Engineer: The target is the YlxR domain-containing protein from Arcanobacterium.

Target sequence: MNMAGFRDRIMVRTCIGCRDKACRNELLRVVACNDGTVYPDPQASMQGRGAWIHPCSKCVAQAVKTSQFARAFKRPIANTGAVVAYVSDFVRSAQLCANNPMKAGREPMGTR

Starting minibinder: QPPSAKYIFRRFEEFFRLLREEFGPEIDPDIYQAARKFEELREKGELTVERAMRILDEYLDDDNYPYFMEFL

This is the structural model for those sequences.
């Protein structure tokens, strides 16, 4: 086994919306609570079974439409509203930054 | 020969150590849950191959499960 190649592969996660692979830092972790509510976990620190999704409206909508949260968590899911709202805000904030690059000139904190 | 529960547990501990090296505090939290479950059963003397595989299936997600199976 090539451990350097393996170490690179374990950085990869699969988006439950589009099923494409991406680096872990490009995806949003989501967590299901016992009551069937799914929460965004942007710091990837919440206890509980997790899943990964692109923080974009298309992937969230696809995951809702095809019941991918329930499949990923192996349980019924009652509420994805918090994830939908978080991603909507994330997308809006990204569009505002793209439209006003000079305002983002305070050193992208990074950004990345 | 089929792997023993002891062997699966040892390989999981090594896999966990590898993930800690790569992710540090950002290791997927469900890996910690799997580790606790393995240790719980081991301390009780109740770790079997069947129970080890059930932990892997229940706690490791669609990415980490095949990563561990490749590592095993």
């Amino acid at each position: 086994m090539n451990m350097a190649g393996f170490r690179d592969r374990i950085m990869v996660r699969t988006c439950i919306g589009c099923r494409d692979k991406a680096c872990r830092n490009e995806l949003l972790r989501v967590v299901a609570c016992n009551d069937g509510t799914v929460y965004p976990d942007p710091q990837a620190s919440m206890q509980g079974r997790g899943a990964w999704i692109h923080p974009c409206s298309k992937c969230v909508a696809q995951a809702v439409k095809t019941s991918q949260f329930a499949r990923a968590f192996k349980r019924p899911i009652a509420n994805t509203g918090a994830v939908v709202a978080y991603v909507s805000d994330f997308v809006r904030s990204a569009q505002l930054c793209a439209n006003n690059p000079m305002k983002a000139g305070r050193e992208p904190m990074g950004t990345r | 020969q089929p792997p023993s529960a002891k062997y699966i547990f040892r390989r999981f501990e090594e896999f966990f150590r590898l993930l800690r090296e790569e992710f540090g505090p950002e290791i997927d939290p469900d890996i910690y849950q799997a580790a606790r479950k393995f240790e719980e059963l081991r301390e009780k003397g109740e770790l079997t191959v069947e129970r080890a595989m059930r932990i892997l299936d229940e706690y490791l997600d669609d990415d980490n499960y095949p990563y561990f199976m490749e590592f095993l």

Analyst: All structures and outcomes discussed here are computed predictions, unverified by measurement.

Engineer: What does L18D+E26R do to the starting binder?

Analyst: Predicted binding is greatly reduced, and the mutant has no reliable pose. L18, in helix 1, lay against target F6, R7 and I10, while loop residue E26 hydrogen-bonded through its backbone to target R24. A charge in a nonpolar patch, or one arginine facing another, could be responsible.

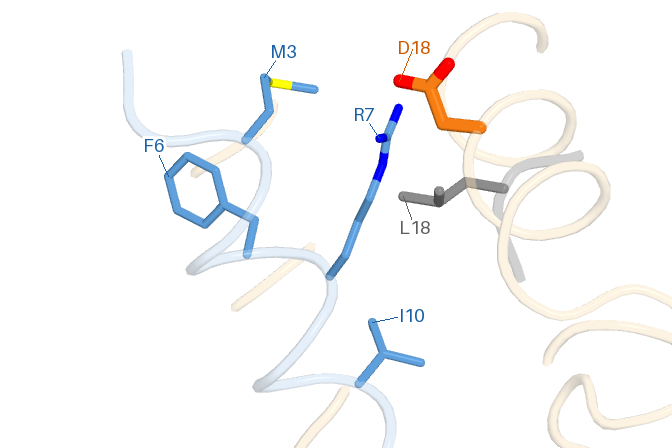
L18D is shown with the old side chain gray, the new one orange, and target M3, F6, R7 and I10 blue. Each close-up shows one of several predicted models, with close polar atoms joined by dashes; some don't hold up in repeat predictions, and the text doesn't count them.

Engineer: What about E58K+Y67N, in helices 3 and 4?

Analyst: Computed binding goes down sharply, again without a dependable pose. E58 made a backbone hydrogen bond to target R49. Y67 covered target F6, R9 and I10 and bonded to the backbone of R9 and V12. Asparagine offers less surface, and lysine probably suits this arginine-rich site poorly.

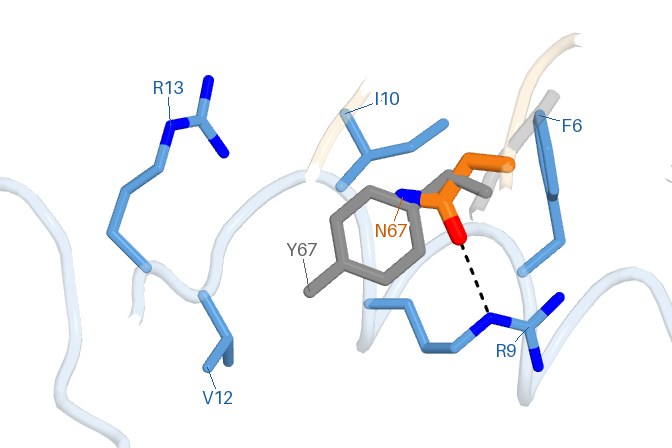
Y67N appears beside target F6, R9, I10 and V12.

Engineer: And K6E+L19N, both in helix 1?

Analyst: Predicted binding is improved, making this the working design. Binder position 6 has no lasting contact before or after, and N19 only grazes target I10, where leucine packed. The contacts don't explain the gain, though a more negative binder may suit this basic target.

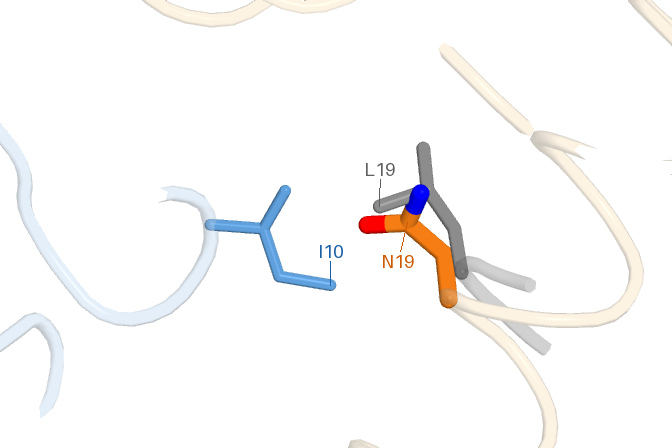
L19N is drawn with target I10.

Engineer: How does N64L, in helix 4, compare with that?

Analyst: It is predicted to bind worse. Asparagine brushed target R13, whereas leucine rests on both I10 and R13. However, binder E21 loses its salt bridge to target R7, and binder E22 leaves target I10 and M11. The new packing may displace helix 1.

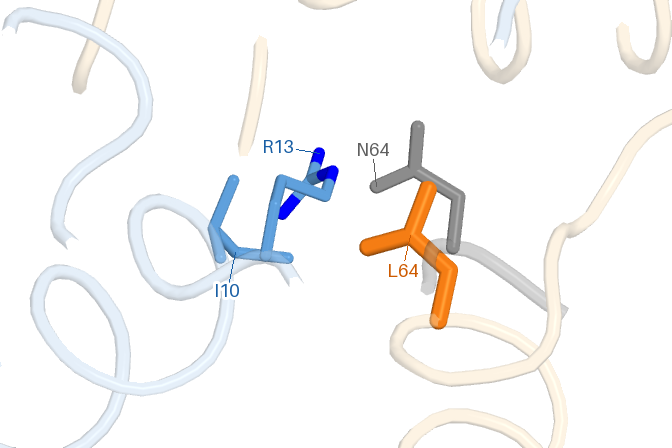
N64L is shown with target I10 and R13.

Engineer: What happens with D28Y, in the loop before helix 2?

Analyst: Computed binding drops steeply, leaving no trustworthy pose. D28 formed salt bridges with target R13 and R24, which a bulky, neutral tyrosine cannot replace. That charge pairing probably anchors the loop.

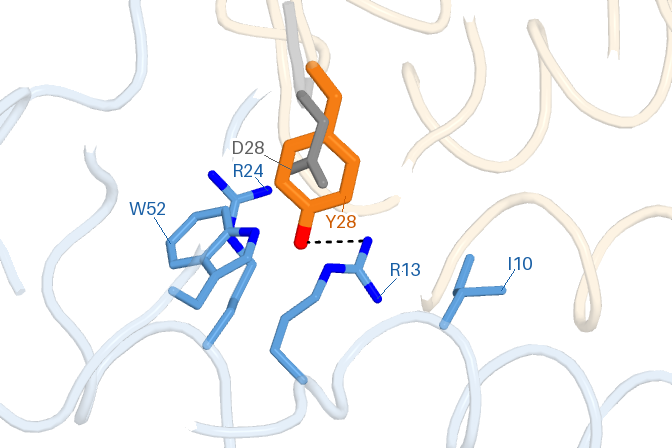
D28Y appears with target I10, R13, R24 and W52.

Engineer: How does E22K+F23Y fare, in helix 1?

Analyst: It is far inferior by the score. E22 lay against target I10 and M11, while lysine sits against target R7, a like charge. Y23 keeps phenylalanine's packing with target I10 and M11 and bonds to R7's backbone, but loses R24. Either mutation could be costly.

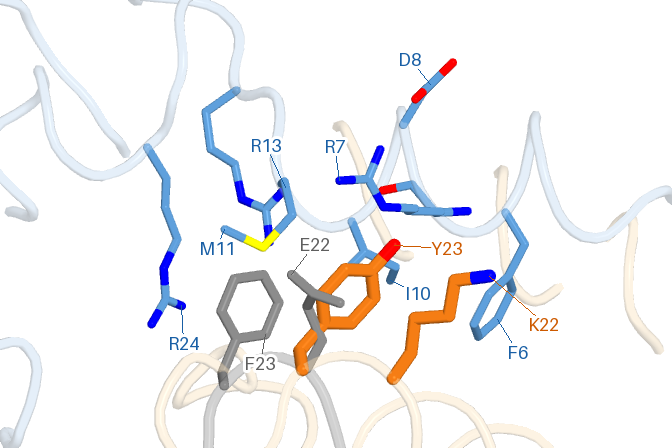
E22K+F23Y is drawn with target R7, I10, M11 and R24.

Engineer: And D61M, in the loop before helix 4?

Analyst: Predicted binding is strongly reduced, with no convincing pose. D61 hydrogen-bonded to target W52. Methionine removes the carboxylate, so that bond, the charge or both probably matter.

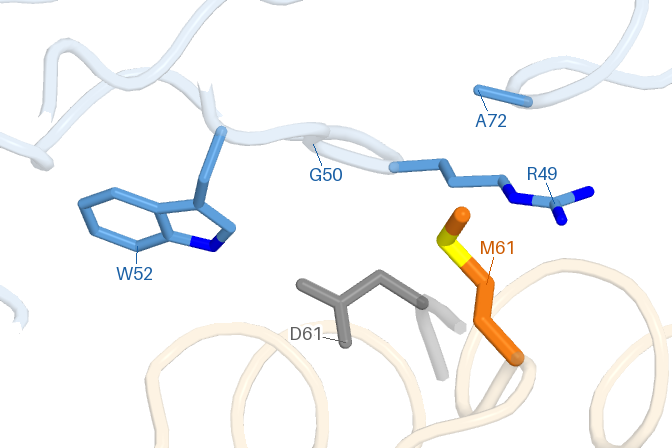
D61M is shown with target R49, G50, W52 and A72.

Engineer: What comes of D30M+E58K, in helices 2 and 3?

Analyst: This mutant is predicted to bind much worse. Binder position 30 trades a glancing contact with target R29 for one with R49, which binder position 58 stops touching. Binder Q33 also loses target Q47 and G48. Removing two acids and adding a lysine may weaken attraction to the target.

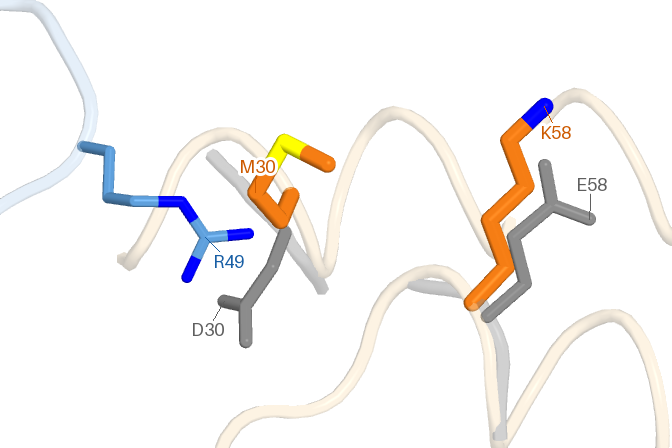
D30M+E58K appears with target R49, the old binder laid onto the new pose.

Engineer: What about I27V+E70A, in a loop and helix 4?

Analyst: Computed binding goes far down. I27 skimmed target R24 and A44, and valine skims only R24. Alanine gives up E70's salt bridge to target R9, which seems the likelier cause, though the mutations aren't separated.

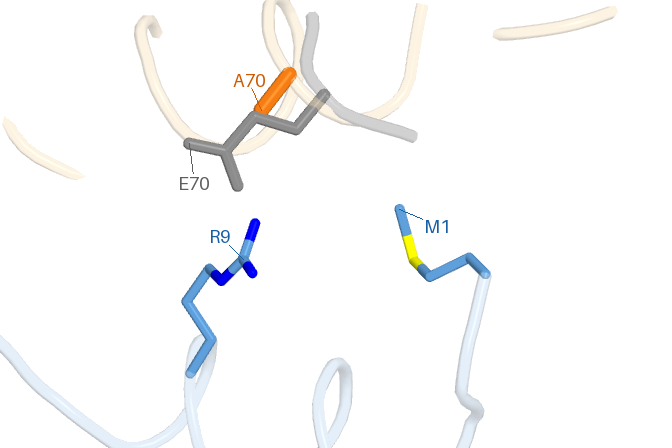
E70A is drawn with target M1 and R9.

Engineer: And F23M+F71R, in helices 1 and 4?

Analyst: Predicted binding is greatly reduced. M23 still meets target I10, M11 and R24, but R71 abandons phenylalanine's contact with target F6 and merely brushes M1. Binder E21's salt bridge to target R7 passes to binder E22. Either aromatic ring may supply a fit that its flexible replacement lacks.

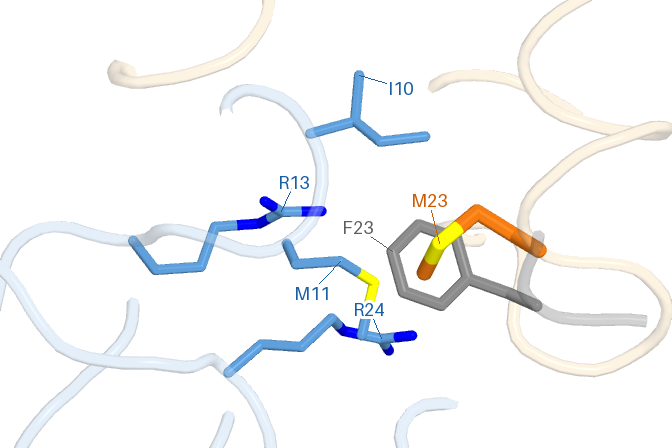
F23M is shown with target I10, M11, R13 and R24.

Engineer: What does L18I+I27N do?

Analyst: It is much inferior by the score and cannot be placed reliably. L18 rested on target M3 and F6, while I27 lightly touched target R24 and A44. Beta-branched isoleucine may fit helix 1 poorly, or the loop may need a nonpolar residue to hold its shape.

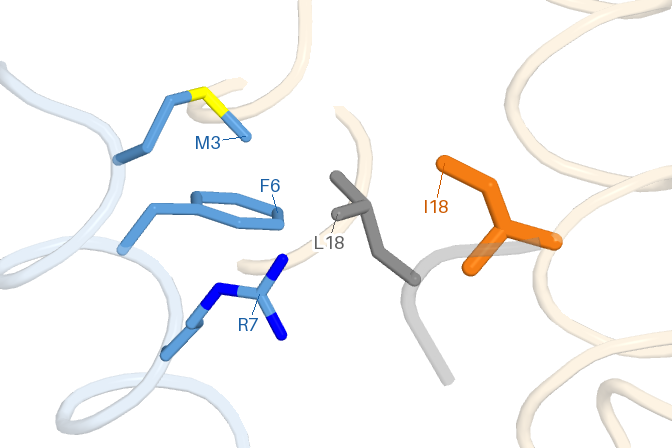
L18I appears with target M3, F6 and R7, the mutant laid onto the earlier design's pose.

Engineer: How about I27V+Y67N?

Analyst: Computed binding goes down. V27 loses isoleucine's faint contacts. N67 still meets target R9, but loses tyrosine's packing with I10 and its bonds to the backbone of R9 and V12. Y67N fared worse alongside E58K, which casts suspicion on that lysine, although the background differed.

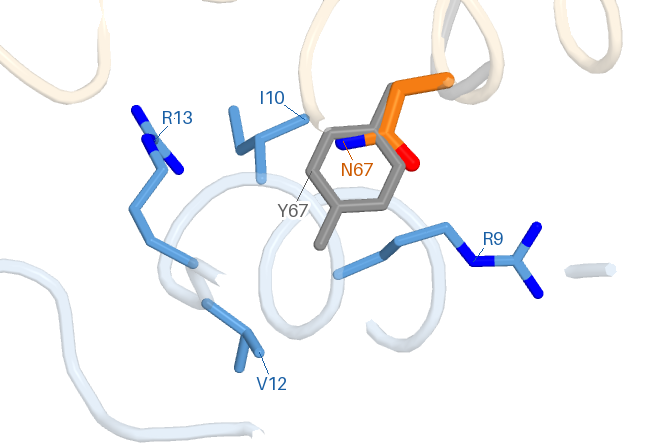
Y67N is drawn with target R9, I10, V12 and R13.

Engineer: And E22A+Y67L?

Analyst: This mutant is predicted to bind better and becomes the working design. A22 only grazes target I10 and M11, where glutamate packed. L67 gives up tyrosine's hydrogen bonds but adds target F6 to R9 and I10. Nonpolar coverage may matter more here than those bonds, consistent with the asparagine mutants, though helix-friendly alanine could also contribute.

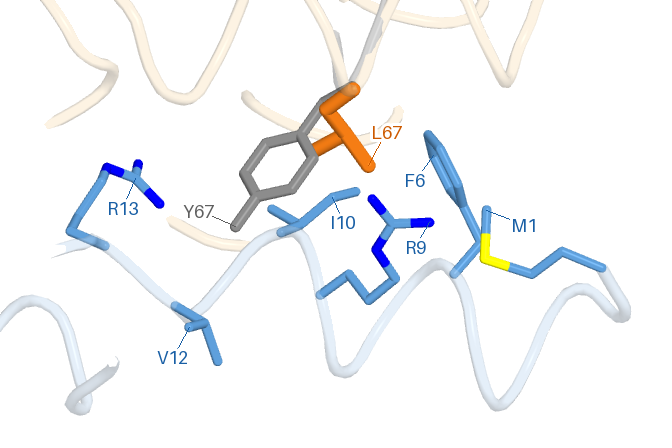
Y67L is shown with target F6, R9, I10 and V12.

Engineer: What follows from F23L+K37R, in helices 1 and 2?

Analyst: Predicted binding is sharply reduced. Leucine keeps phenylalanine's partners, target I10, M11 and R24, and binder position 37 has no persistent contact either way. Binder E26 even gains a salt bridge to target R24, so the contacts don't account for the loss.

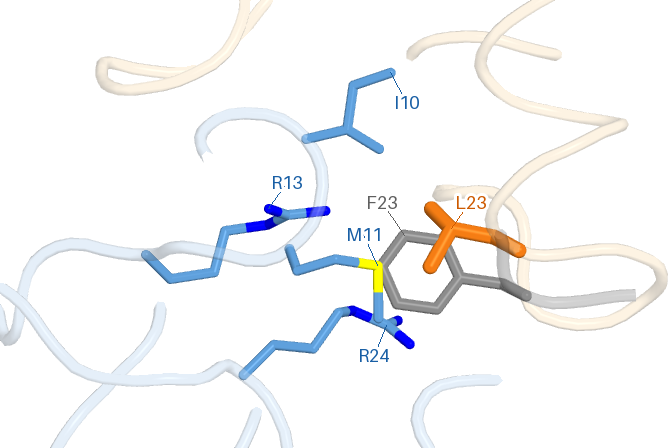
F23L appears with target I10, M11, R13 and R24.

Engineer: And L18K+F23L?

Analyst: It is inferior by the score. K18 still lies against target M3 and F6, and L23 against target I10, M11 and R24. Why this loss is milder is unclear. Every mutant replacing binder F23 has lost ground, suggesting its shape matters, but each carried a second mutation.

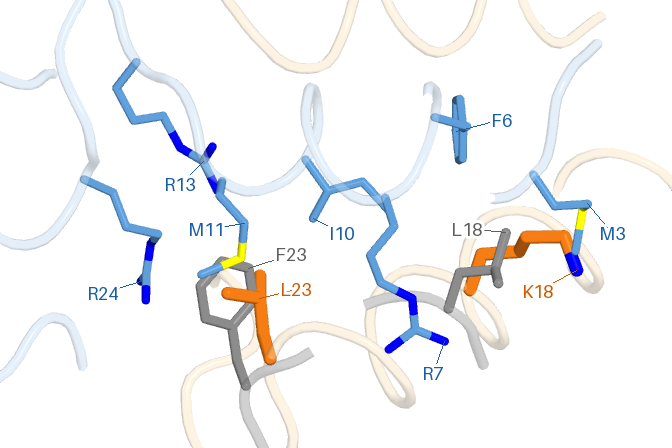
L18K+F23L is drawn with target M3, F6, I10, M11 and R24.

Engineer: What is the effect of D61R+L67I?

Analyst: Computed binding falls heavily, and no reliable pose emerges. D61 bonded to target W52, and L67 covered target F6, R9 and I10. Since D61M alone was so damaging, losing the aspartate is a plausible cause, though isoleucine may add to it.

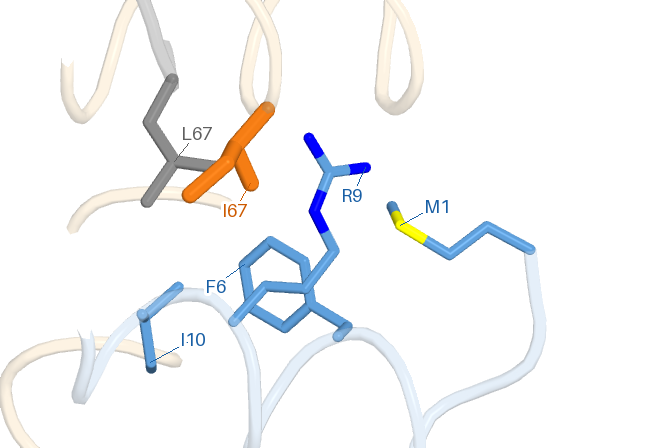
L67I is shown with target M1, F6, R9 and I10.

Engineer: What about D30G, in helix 2?

Analyst: Computed binding goes up, and the working design takes this mutation. Aspartate only brushed target R29, glycine brushes R29 and G48, and binder Q33 loses a hydrogen bond to target Q47. These contacts offer no clear explanation, though glycine may let the helix settle more easily against the target.

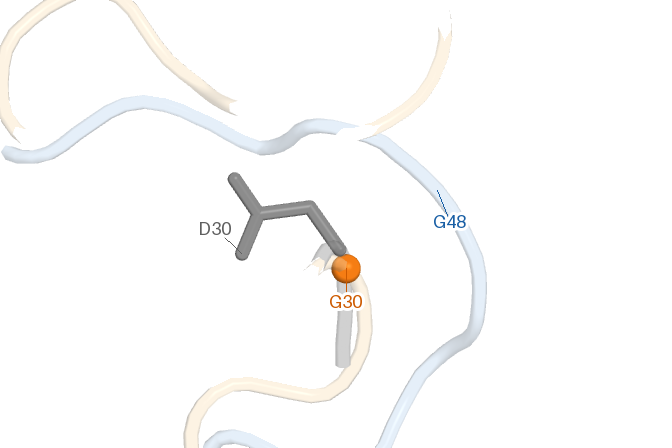
D30G appears with target G48.

Engineer: How does D63E fare, in helix 4?

Analyst: It is predicted to bind far worse. Like aspartate, glutamate sits against target R13 and T14 and bonds to T14's backbone and side chain. But binder D61 loses its bond to target W52, suggesting that the extra methylene shifts the neighboring loop.

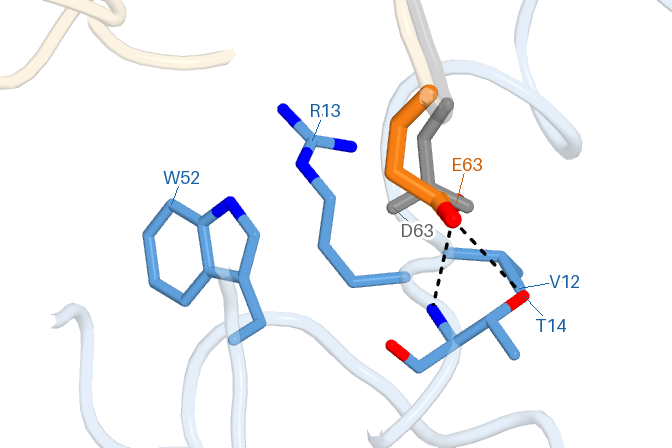
D63E is drawn with target V12, R13, T14 and W52.

Engineer: And E21Y+N64W, in helices 1 and 4?

Analyst: Predicted binding is greatly reduced. Tyrosine replaces E21's salt bridge to target R7 with a slight touch. W64 presses against target I10 and R13, where asparagine only skimmed R13, and binder D61 loses its bond to target W52. As with N64L, added bulk may disturb polar contacts elsewhere.

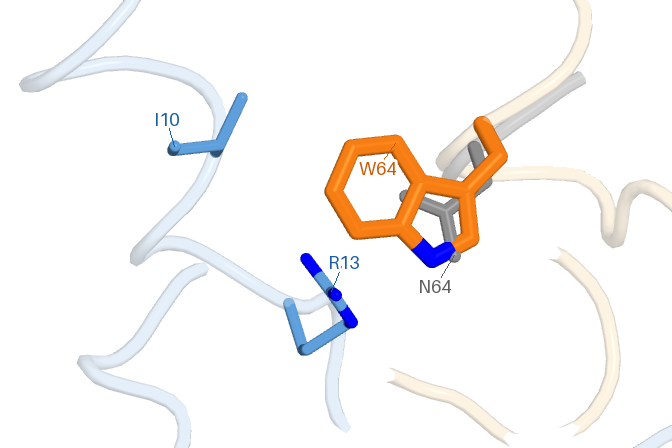
N64W is shown with target I10 and R13.

Engineer: Which design is best overall?

Analyst: The one carrying K6E+L19N+E22A+D30G+Y67L, which is predicted to bind far better than the start, with a confidently modelled interface.

Final sequence: QPPSAEYIFRRFEEFFRLNREAFGPEIDPGIYQAARKFEELREKGELTVERAMRILDEYLDDDNYPLFMEFL

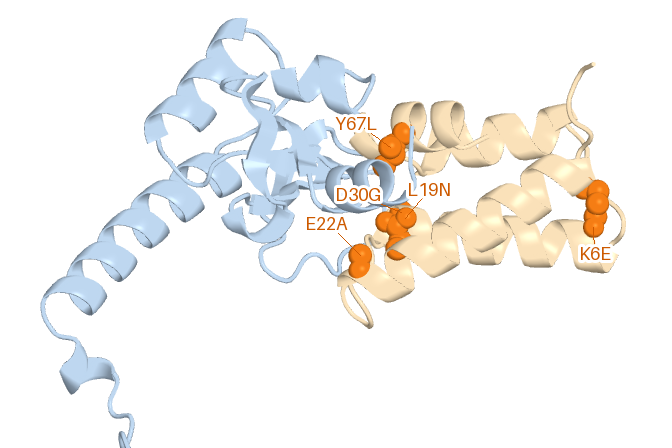
The final complex shows the target in pale blue and the binder in pale orange, with side chains that differ from the start as orange spheres.

Engineer: What does this target want from a binder?

Analyst: The predictions favor nonpolar packing surrounded by acidic residues. Binder F15, L18, F23, L67 and F71 cover the patch formed by target M3, F6, I10 and M11, with phenylalanine apparently preferred at 23 and leucine at 67. Binder P29 rests against target R29 and A44 through M46, and glycine is favored over aspartate at binder position 30.

Binder E21 pairs with target R7, D28 with target R13 and R24, D57 with target K74, D62 with target R71, and E70 with target R9. Aspartates at binder positions 61 and 63 hydrogen-bond to target W52 and T14, respectively. Single mutations give the clearest support for keeping D28, D61 and D63.

The predictions disfavor adding positive charge near the target's arginines, lengthening binder D63, and placing large nonpolar side chains at binder position 64, even when they make new contacts.